We start with a nanobody modelled against a response regulator from Shumkonia mesophila.

Starting design: EVQLVESGGGLVQPGGSLRLSCTTSTSFSNILIVGWYRQAPGKQRELVASIRRNGIIIYADSMKGRFTISRDNARNTVFLEMNNLTTEDTAVYYCNAWVLVSRNVYDIYWGQGTQVTVSS

Target: MMSQGKTPSTSRNGPVVLVVEDDAAVREATIWVLHVFGYATREAENGPAALEMLAASPEIAVLFSDVMMPKGMSGIELTQQALLRRPDLKVLLTTGYSQADIDLSRLARDDIRLIIKPYSNDDLEAALKAMLGA

Computed backbone of the complex, before any changes:
């Protein structure tokens, strides 16, 4: 039997971070920064796509998602569904300070971290290191 | 380590009132959102009320008009005043807060909870 289909080669050597962001330019910039930090990445433009990626990629260690996403599923709803299937998944959410939100009240778990926009690259690196290195 | 300590729970008759207190081990300048949740037997934990650092207050729809959240920044204490209590308010009430742990980064913390029992 011939080898099964080709697998895309190479991810970075670090833990895999799924970046969920609807703005393509912001998503690409975030991925670039994560690669500089040594993380491998996957990407999704919305909640449903992120759930599909989580199902397909058990190596994903961190879900990094915006709370406020258009067209249905928020980062809160995404987090709830993701953790239902992957209780060991680490979750980092991002949102603007002025967008303080009722939706955070739906997170009744103590393993979710929040980073507030605007944040620096150093802020993001420190947050991820604490989540993954602790 | 940030600690949240609830007090003020107890047994009360229907129609009665209670005032819950939650004292934090950190200044409210380090807290993005602080609030109260409750969990009745066999039910999921639900929001009761929260207050943001900027003073904006959110109440769950079912709590409007009966419950009041407030805070005393000098004492690092948030309060929940509960009036006209019914047996459906019987639950463990938890304080929670999103607390700054590094620049722009917040973690959620929970208290151990305080039991409120409304019974004749």
């Amino acid at each position: 039997m011939m080898s099964q289909g080709k697998t895309p080669s190479t991810s970075r050597n670090g833990p895999v971070v799924l970046v969920v962001e609807d703005d393509a330019a912001v998503r690409e910039a975030t991925i670039w920064v994560l690669h500089v930090f040594g993380y491998a990445t996957r990407e999704a433009e919305n909640g449903p796509a992120a759930l599909e990626m989580l199902a397909a990629s058990p190596e994903i260690a961190v879900l990094f998602s915006d709370v406020m996403m258009p067209k249905g599923m928020s980062g809160i709803e995404l987090t709830q569904q993701a953790l239902l299937r992957r209780p060991d998944l680490k979750v980092l959410l991002t949102t603007g300070y002025s967008q303080a939100d009722i939706d955070l009240s739906r997170l009744a778990r103590d393993d979710i971290r929040l980073i507030i926009k605007p944040y620096s690259n150093d802020d993001l690196e420190a947050a991820l290191k604490a989540m993954l290195g602790a | 380590e940030v600690q949240l300590v609830e007090s003020g729970g107890g047994l009360v008759q229907p129609g009665g009132s209670l005032r819950l207190s939650c004292t934090t081990s950190t200044s409210f300048s380090n807290i993005l959102i602080v609030g109260w949740y409750r969990q009745a037997p066999g039910k999921q934990r639900e929001l009761v009320a929260s207050i943001r650092r900027n003073g904006i207050i959110i109440y769950a729809d079912s709590m409007k008009g009966r419950f009041t959240i407030s805070r005393d920044n000098a004492r690092n204490t948030v309060f929940l005043e509960m009036n006209n209590l019914t047996t459906e308010d019987t639950a463990v009430y938890y304080c929670n807060a999103w607390v700054l742990v590094s620049r722009n980064v917040y973690d959620i913390y929970w208290g151990q909870g305080t039991q409120v029992t409304v019974s004749s």

Numbering runs sequentially along each chain, not by an antibody scheme. The binder's CDR3 lies along a target strand, its Asn104 and Tyr106 pairing backbone to backbone with target Ile116 and Leu114. Salt bridges flank this pairing, from binder Arg103 to target Asp123 and from binder Asp107 to target Arg113. CDR1, CDR2 and several framework residues meet the target between Tyr97 and Asp110.

Structures and outcomes alike are computed, with no experiment to confirm them. Each variant is built on, and compared with, the best design so far, which we call the template.

## Variant 1: N54S

We begin in CDR2, where Asn54 has no consistent contact with the target. With serine there, the design ranks about the same, and we keep the template. Ser54 finds no steady partner either, which probably explains the tie.

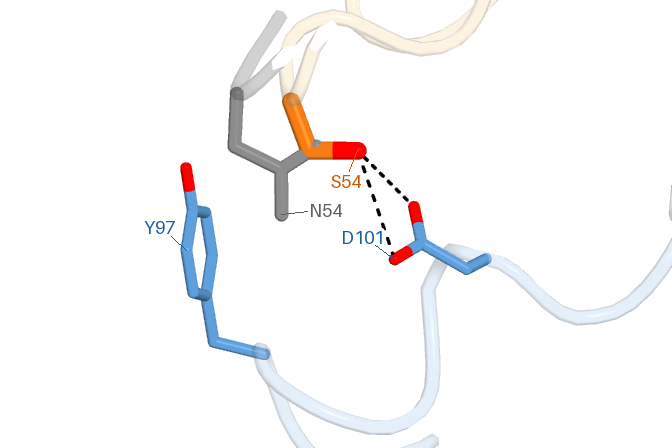
N54S near target Tyr97 and Asp101, with the old side chain gray, the new one orange and target residues blue. The close-ups each come from a single predicted structure, whose polar contacts are dashed; only those that persist from model to model count as bonds in the text.

## Variant 2: R103Y and N104E

Arg103 and Asn104 both engage target Asp123, and also hydrogen-bond to target Ser120 and the Pro118 backbone, respectively. Predicted affinity is far lower after these edits. The model cannot place the binder reliably, but removing a positive charge and adding a negative one beside an aspartate plausibly creates repulsion.

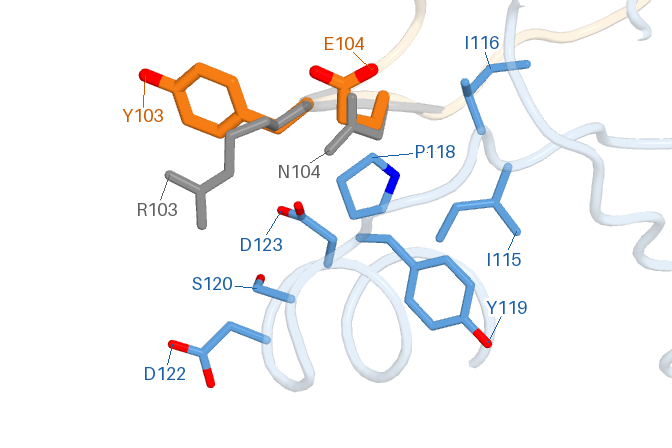
R103Y and N104E with target Ile116, Pro118, Ser120 and Asp123.

## Variant 3: R52Y and Y106F

Arg52 hydrogen-bonds to the backbone of target Ala100, while Tyr106 lies against target Ile116. This variant ranks worse. Tyr52 bonds to the backbone of target Ile102 instead, and Phe106 keeps the strand pairing while touching target Leu114 and Ile116. Nothing in these contacts explains the decline.

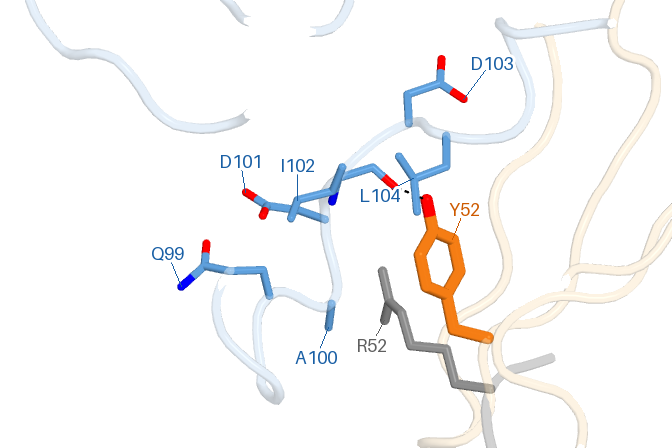
R52Y beside target Ala100 and Ile102.

## Variant 4: D107W and I108M

Here we replace Asp107, the partner of target Arg113, and Ile108, which rests on target Asp110. The predicted effect is negative. Trp107 lies against that same arginine, and Met108 reaches target Leu107 and Arg109. Losing the salt bridge may be the cost, though we cannot separate the edits.

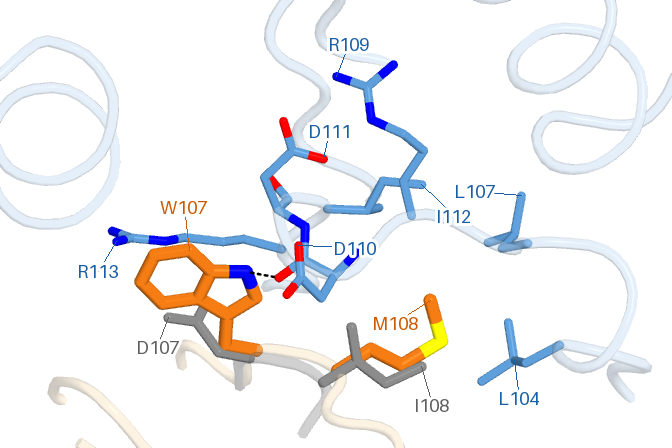
D107W and I108M among target Leu107, Arg109, Asp110 and Arg113.

## Variant 5: R52E

What if we reverse the charge of Arg52, beside target Ala100? Predicted affinity is essentially unchanged. The binder shifts, and Glu52 hydrogen-bonds to target Tyr97 and Gln99. Contacts elsewhere come and go, and perhaps they cancel.

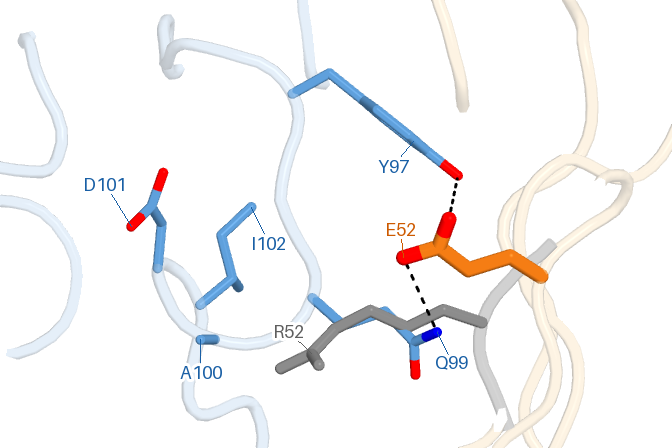
R52E with target Tyr97, Gln99 and Ala100.

## Variant 6: R52P

Now proline replaces Arg52, whose side chain bonds to target Ala100. The design ranks level with the template, which stays. Pro52 and binder Asn54 both meet target Asp101, so the arginine's hydrogen bond appears replaceable.

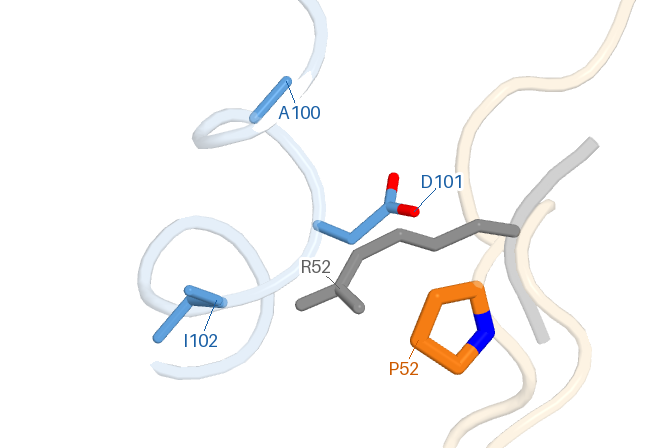
R52P beside target Ala100, Asp101 and Ile102.

## Variant 7: N104V

Back in CDR3, valine replaces Asn104, which hydrogen-bonds to target Asp123 and the backbone of target Pro118. This variant is expected to be a stronger binder, and it becomes the template.

Val104 gives up those bonds but keeps the backbone pairing, nestling against target Ile116, Tyr119 and Asp123. Farther along, binder Ile108 gains a backbone bond to target Ile112. Valine favors extended strands, and it probably suits both this geometry and the partly hydrophobic surroundings.

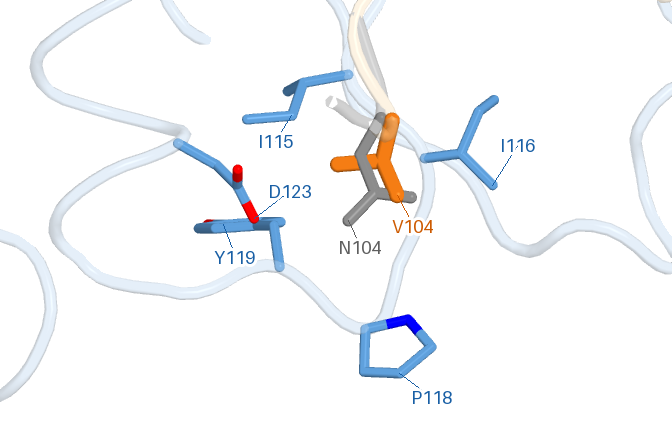
N104V among target Ile116, Pro118, Tyr119 and Asp123.

## Variant 8: I33L and R52L

In our new template, Ile33 touches target Ala100, and Arg52 only grazes target Ala100 and Asp101. With leucine at both positions, the design ranks better, and both edits carry forward.

The binder settles differently, with Leu33 against target Leu104 and Ser105, and Leu52 brushing target Asp101 through Asp103. Binder Tyr37 gains a bond to the backbone of target Ser105. The new seating may be the benefit, but neither edit can claim it alone.

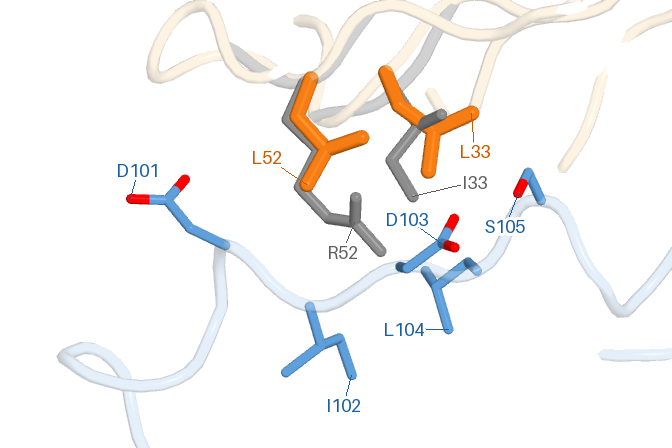
I33L and R52L near target Asp101 through Ser105, with the old binder laid onto the new pose.

## Variant 9: R53W and V105L

Arg53 now forms a salt bridge with target Asp101, and Val105 sits on target Ile115. By the model, the edited design is far less likely to bind. Trp53 moves to target Tyr97, and Leu105 to target Arg113 and Ala127. The lost charge pair, a poorer fit along the strand, or both could be responsible.

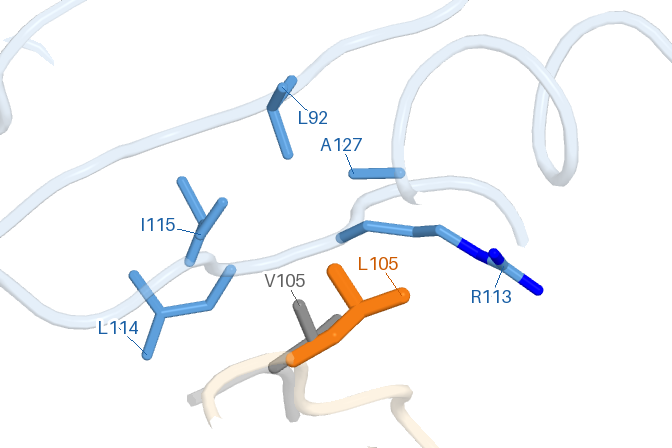
V105L with target Arg113, Ile115 and Ala127.

## Variant 10: N54S and I57T

Asn54 by now touches target Asp101, while Ile57 has no regular partner. Predicted affinity is higher with these edits, and both join the template.

Ser54 hydrogen-bonds to target Asp101 and holds the backbone of target Ala100 through both its own backbone and its hydroxyl. Thr57 makes no steady contact. That points toward serine, though a contribution from threonine remains possible. Remember that N54S made no difference earlier: its value may depend on how CDR2 is seated.

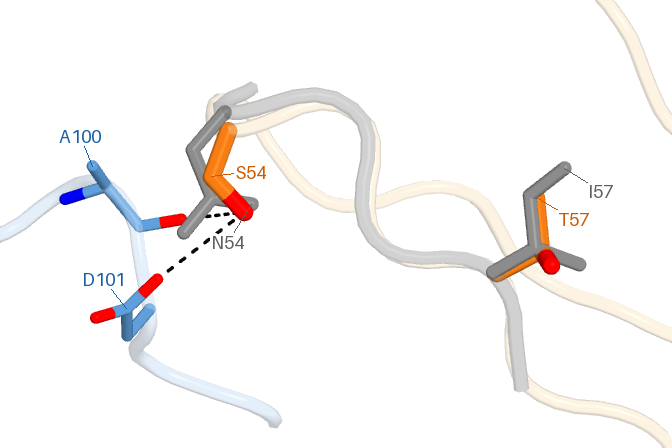
N54S and I57T with target Ala100 and Asp101.

## Variant 11: L52A and D107N

Leu52 spans target Asp101, Ile102 and Asp103, and Asp107 still pairs with target Arg113. The predicted effect of replacing them is strongly negative. Ala52 reaches only target Asp101, and Asn107 offers the arginine a hydrogen bond without a charge. Reduced packing and the missing salt bridge are both plausible causes.

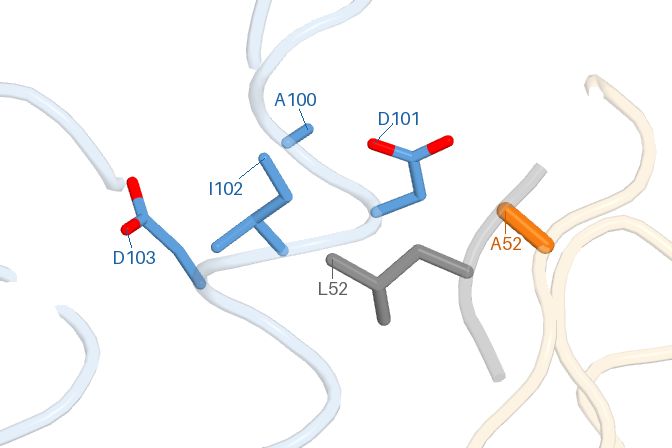
L52A beside target Asp101, Ile102 and Asp103.

## Variant 12: L32V and R53K

Leu32 lies among target Gln99, Ile102 and Leu104, while Arg53 bonds to target Gln99 and touches target Ala100. This variant ranks far worse. Neither new residue holds a steady contact. Both edits preserve chemical character, but the shorter side chains may simply lack the reach.

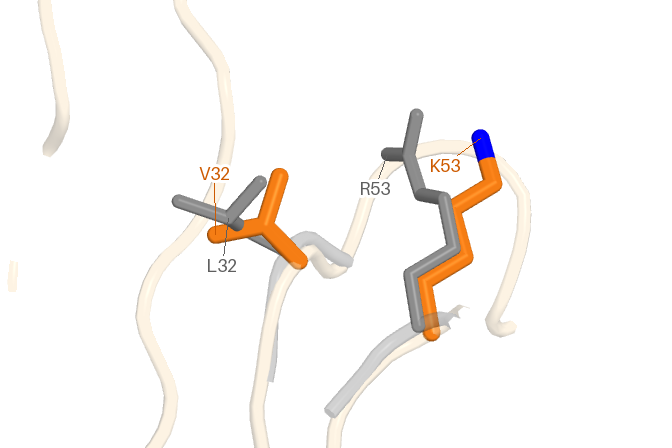
L32V and R53K, with the old binder laid onto the new pose and no target residue near enough to draw.

## Variant 13: S54M

Next, methionine replaces Ser54, the hydrogen-bond partner of target Ala100 and Asp101. The model expects a weaker binder. Met54 merely leans on that aspartate, with the bonds gone. Because this edit stands alone, it supports a preference for a small polar residue here.

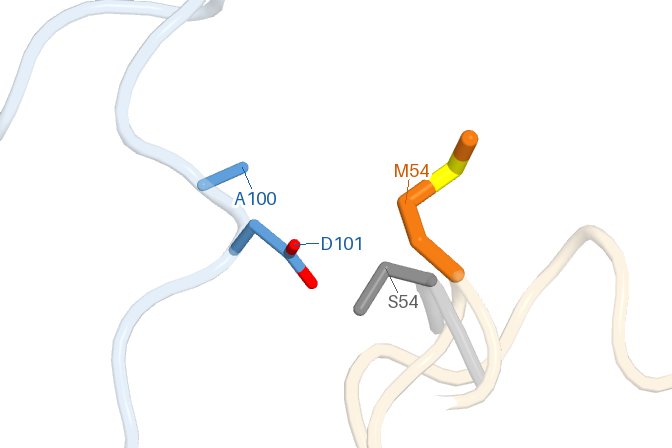
S54M beside target Ala100 and Asp101.

## Variant 14: S50D and V105Y

Ser50 hydrogen-bonds to target Ser105, and Val105 rests on target Ile115. Predicted affinity comes out much lower. Asp50 still touches the serine but loses the bond, and Tyr105 trades the isoleucine for target Leu92, Arg113, Ala127 and Ala130. A broader footprint apparently cannot make up for what the pair gives away.

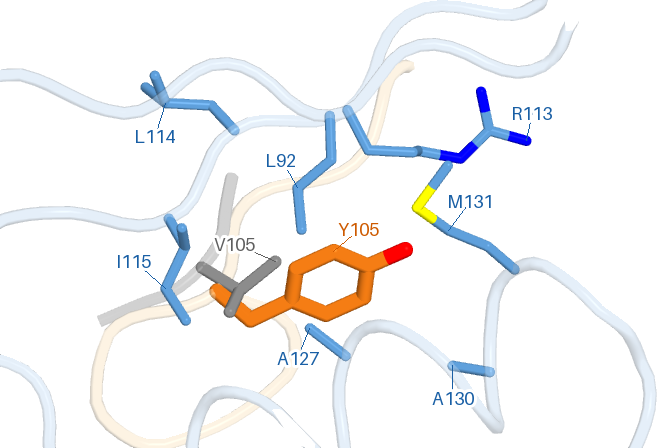
V105Y among target Leu92, Arg113, Ile115, Ala127 and Ala130.

## Variant 15: V104F

Val104 contacts target Ile115, Ile116 and Asp123, and here it becomes phenylalanine. The design ranks worse. Phe104 keeps the backbone pairing and reaches target Tyr119, but leaves target Ile115. It seems that compact shape matters here as well as hydrophobicity.

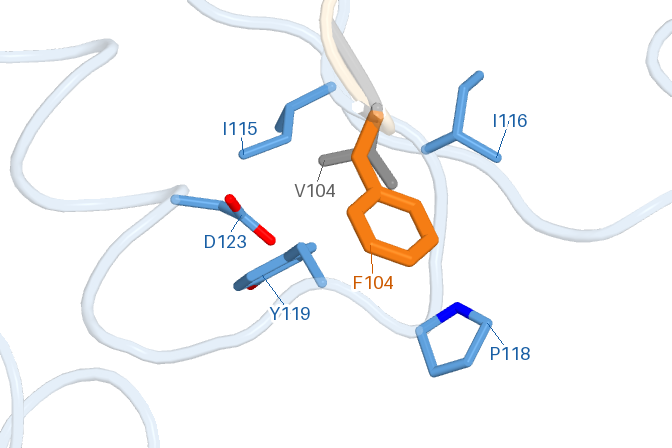
V104F with target Ile115, Ile116, Tyr119 and Asp123.

## Variant 16: L32R and I58V

We return to Leu32, against target Gln99, Ile102 and Leu104, and also edit Ile58, which skims target Asp103. Binding is much less likely, by the model. Arg32 touches target Ile116 and forms a salt bridge with target Asp101, which loses its bond to binder Ser54. Val58 meets target Ile102. The new charge pair may be a poor trade for leucine's packing, though neither edit is isolated.

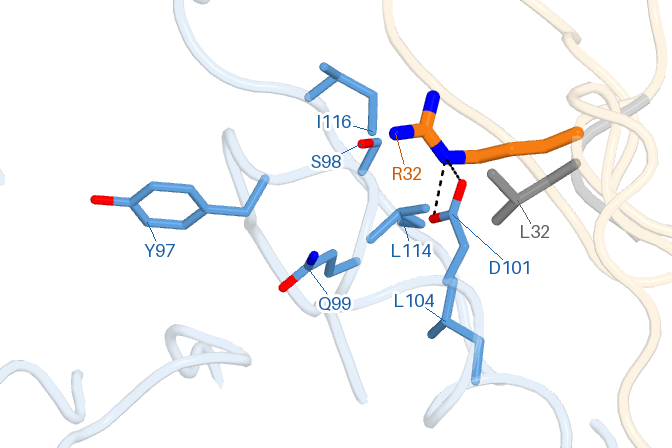
L32R among target Gln99, Asp101, Leu104 and Ile116.

## Variant 17: L52A and V104N

These edits shorten Leu52, along target Asp101 through Asp103, and restore asparagine in place of Val104, beside target Ile115 and Ile116. The result is expected to be a far weaker binder. Ala52 retains only target Asp101, while Asn104 recovers its bonds to target Pro118 and Asp123. Both positions lose packing, which those bonds probably cannot replace.

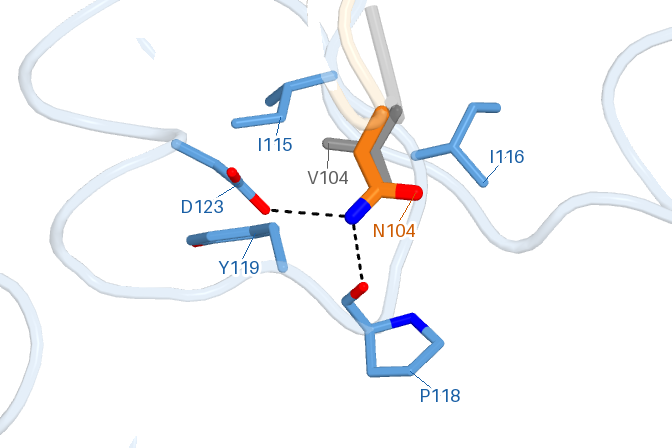
V104N with target Ile115, Ile116, Pro118 and Asp123.

## Variant 18: R53T and I56T

Threonines replace Arg53, which bonds to target Gln99, and Ile56, at the fringe of target Asp101. The predicted effect is negative. Thr53 still touches target Ala100 but loses the bond, and Thr56 has no lasting contact. Binder Ser50 also loses its bond to target Ser105, so fewer polar links may explain the result.

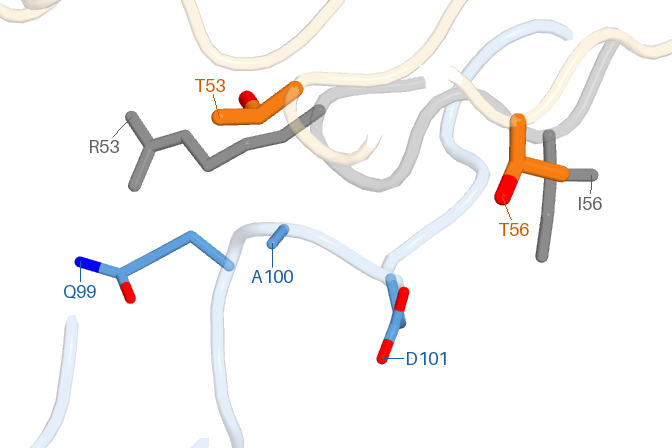
R53T and I56T near target Gln99, Ala100 and Asp101.

## What this target wants

The best design overall is variant 10, which carries I33L, R52L, N54S, I57T and N104V. It ranks far better than the start, and its interface is predicted with confidence.

Final design: EVQLVESGGGLVQPGGSLRLSCTTSTSFSNILLVGWYRQAPGKQRELVASILRSGITIYADSMKGRFTISRDNARNTVFLEMNNLTTEDTAVYYCNAWVLVSRVVYDIYWGQGTQVTVSS

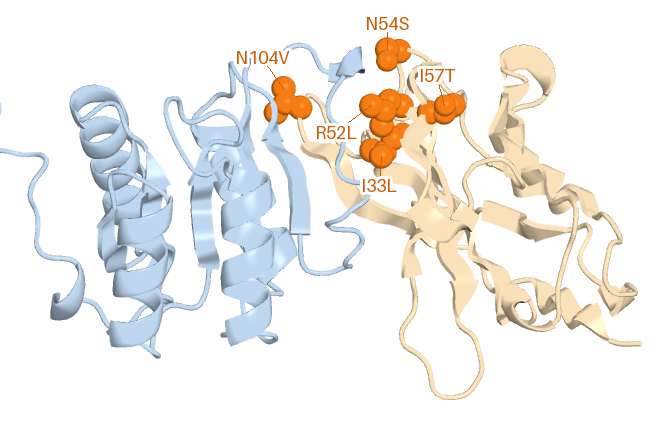
The final complex, with the target pale blue, the binder pale orange and side chains that differ from the start as orange spheres.

So what do the predictions favor? In CDR3, they favor backbone pairing from binder positions 104 and 106 to target Ile116 and Leu114. Our clearest lesson is a compact hydrophobic residue at 104, where valine outranks both asparagine and phenylalanine. Paired edits also argue for keeping Val105 on target Ile115, and the charges of Arg103 and Asp107 opposite target Asp123 and Arg113.

Against target Gln99 through Ser105, the predictions favor leucines at binder positions 32, 33 and 52, a long hydrogen-bond donor in Arg53, and small hydroxyl groups in Ser50 and Ser54. Most of that evidence also comes from pairs, with Ser54 having the most direct support. Binder Tyr37, Leu47, Trp98 and Trp110 complete the interface, though no variant tests them.

The model counsels against bulky residues at binder positions 54, 104 and 105, against shortening Leu32, Leu52 or Arg53, and against giving up the CDR3 salt bridges. This target appears to want side chains sized to their sites, held between well-placed backbone bonds and complementary charges.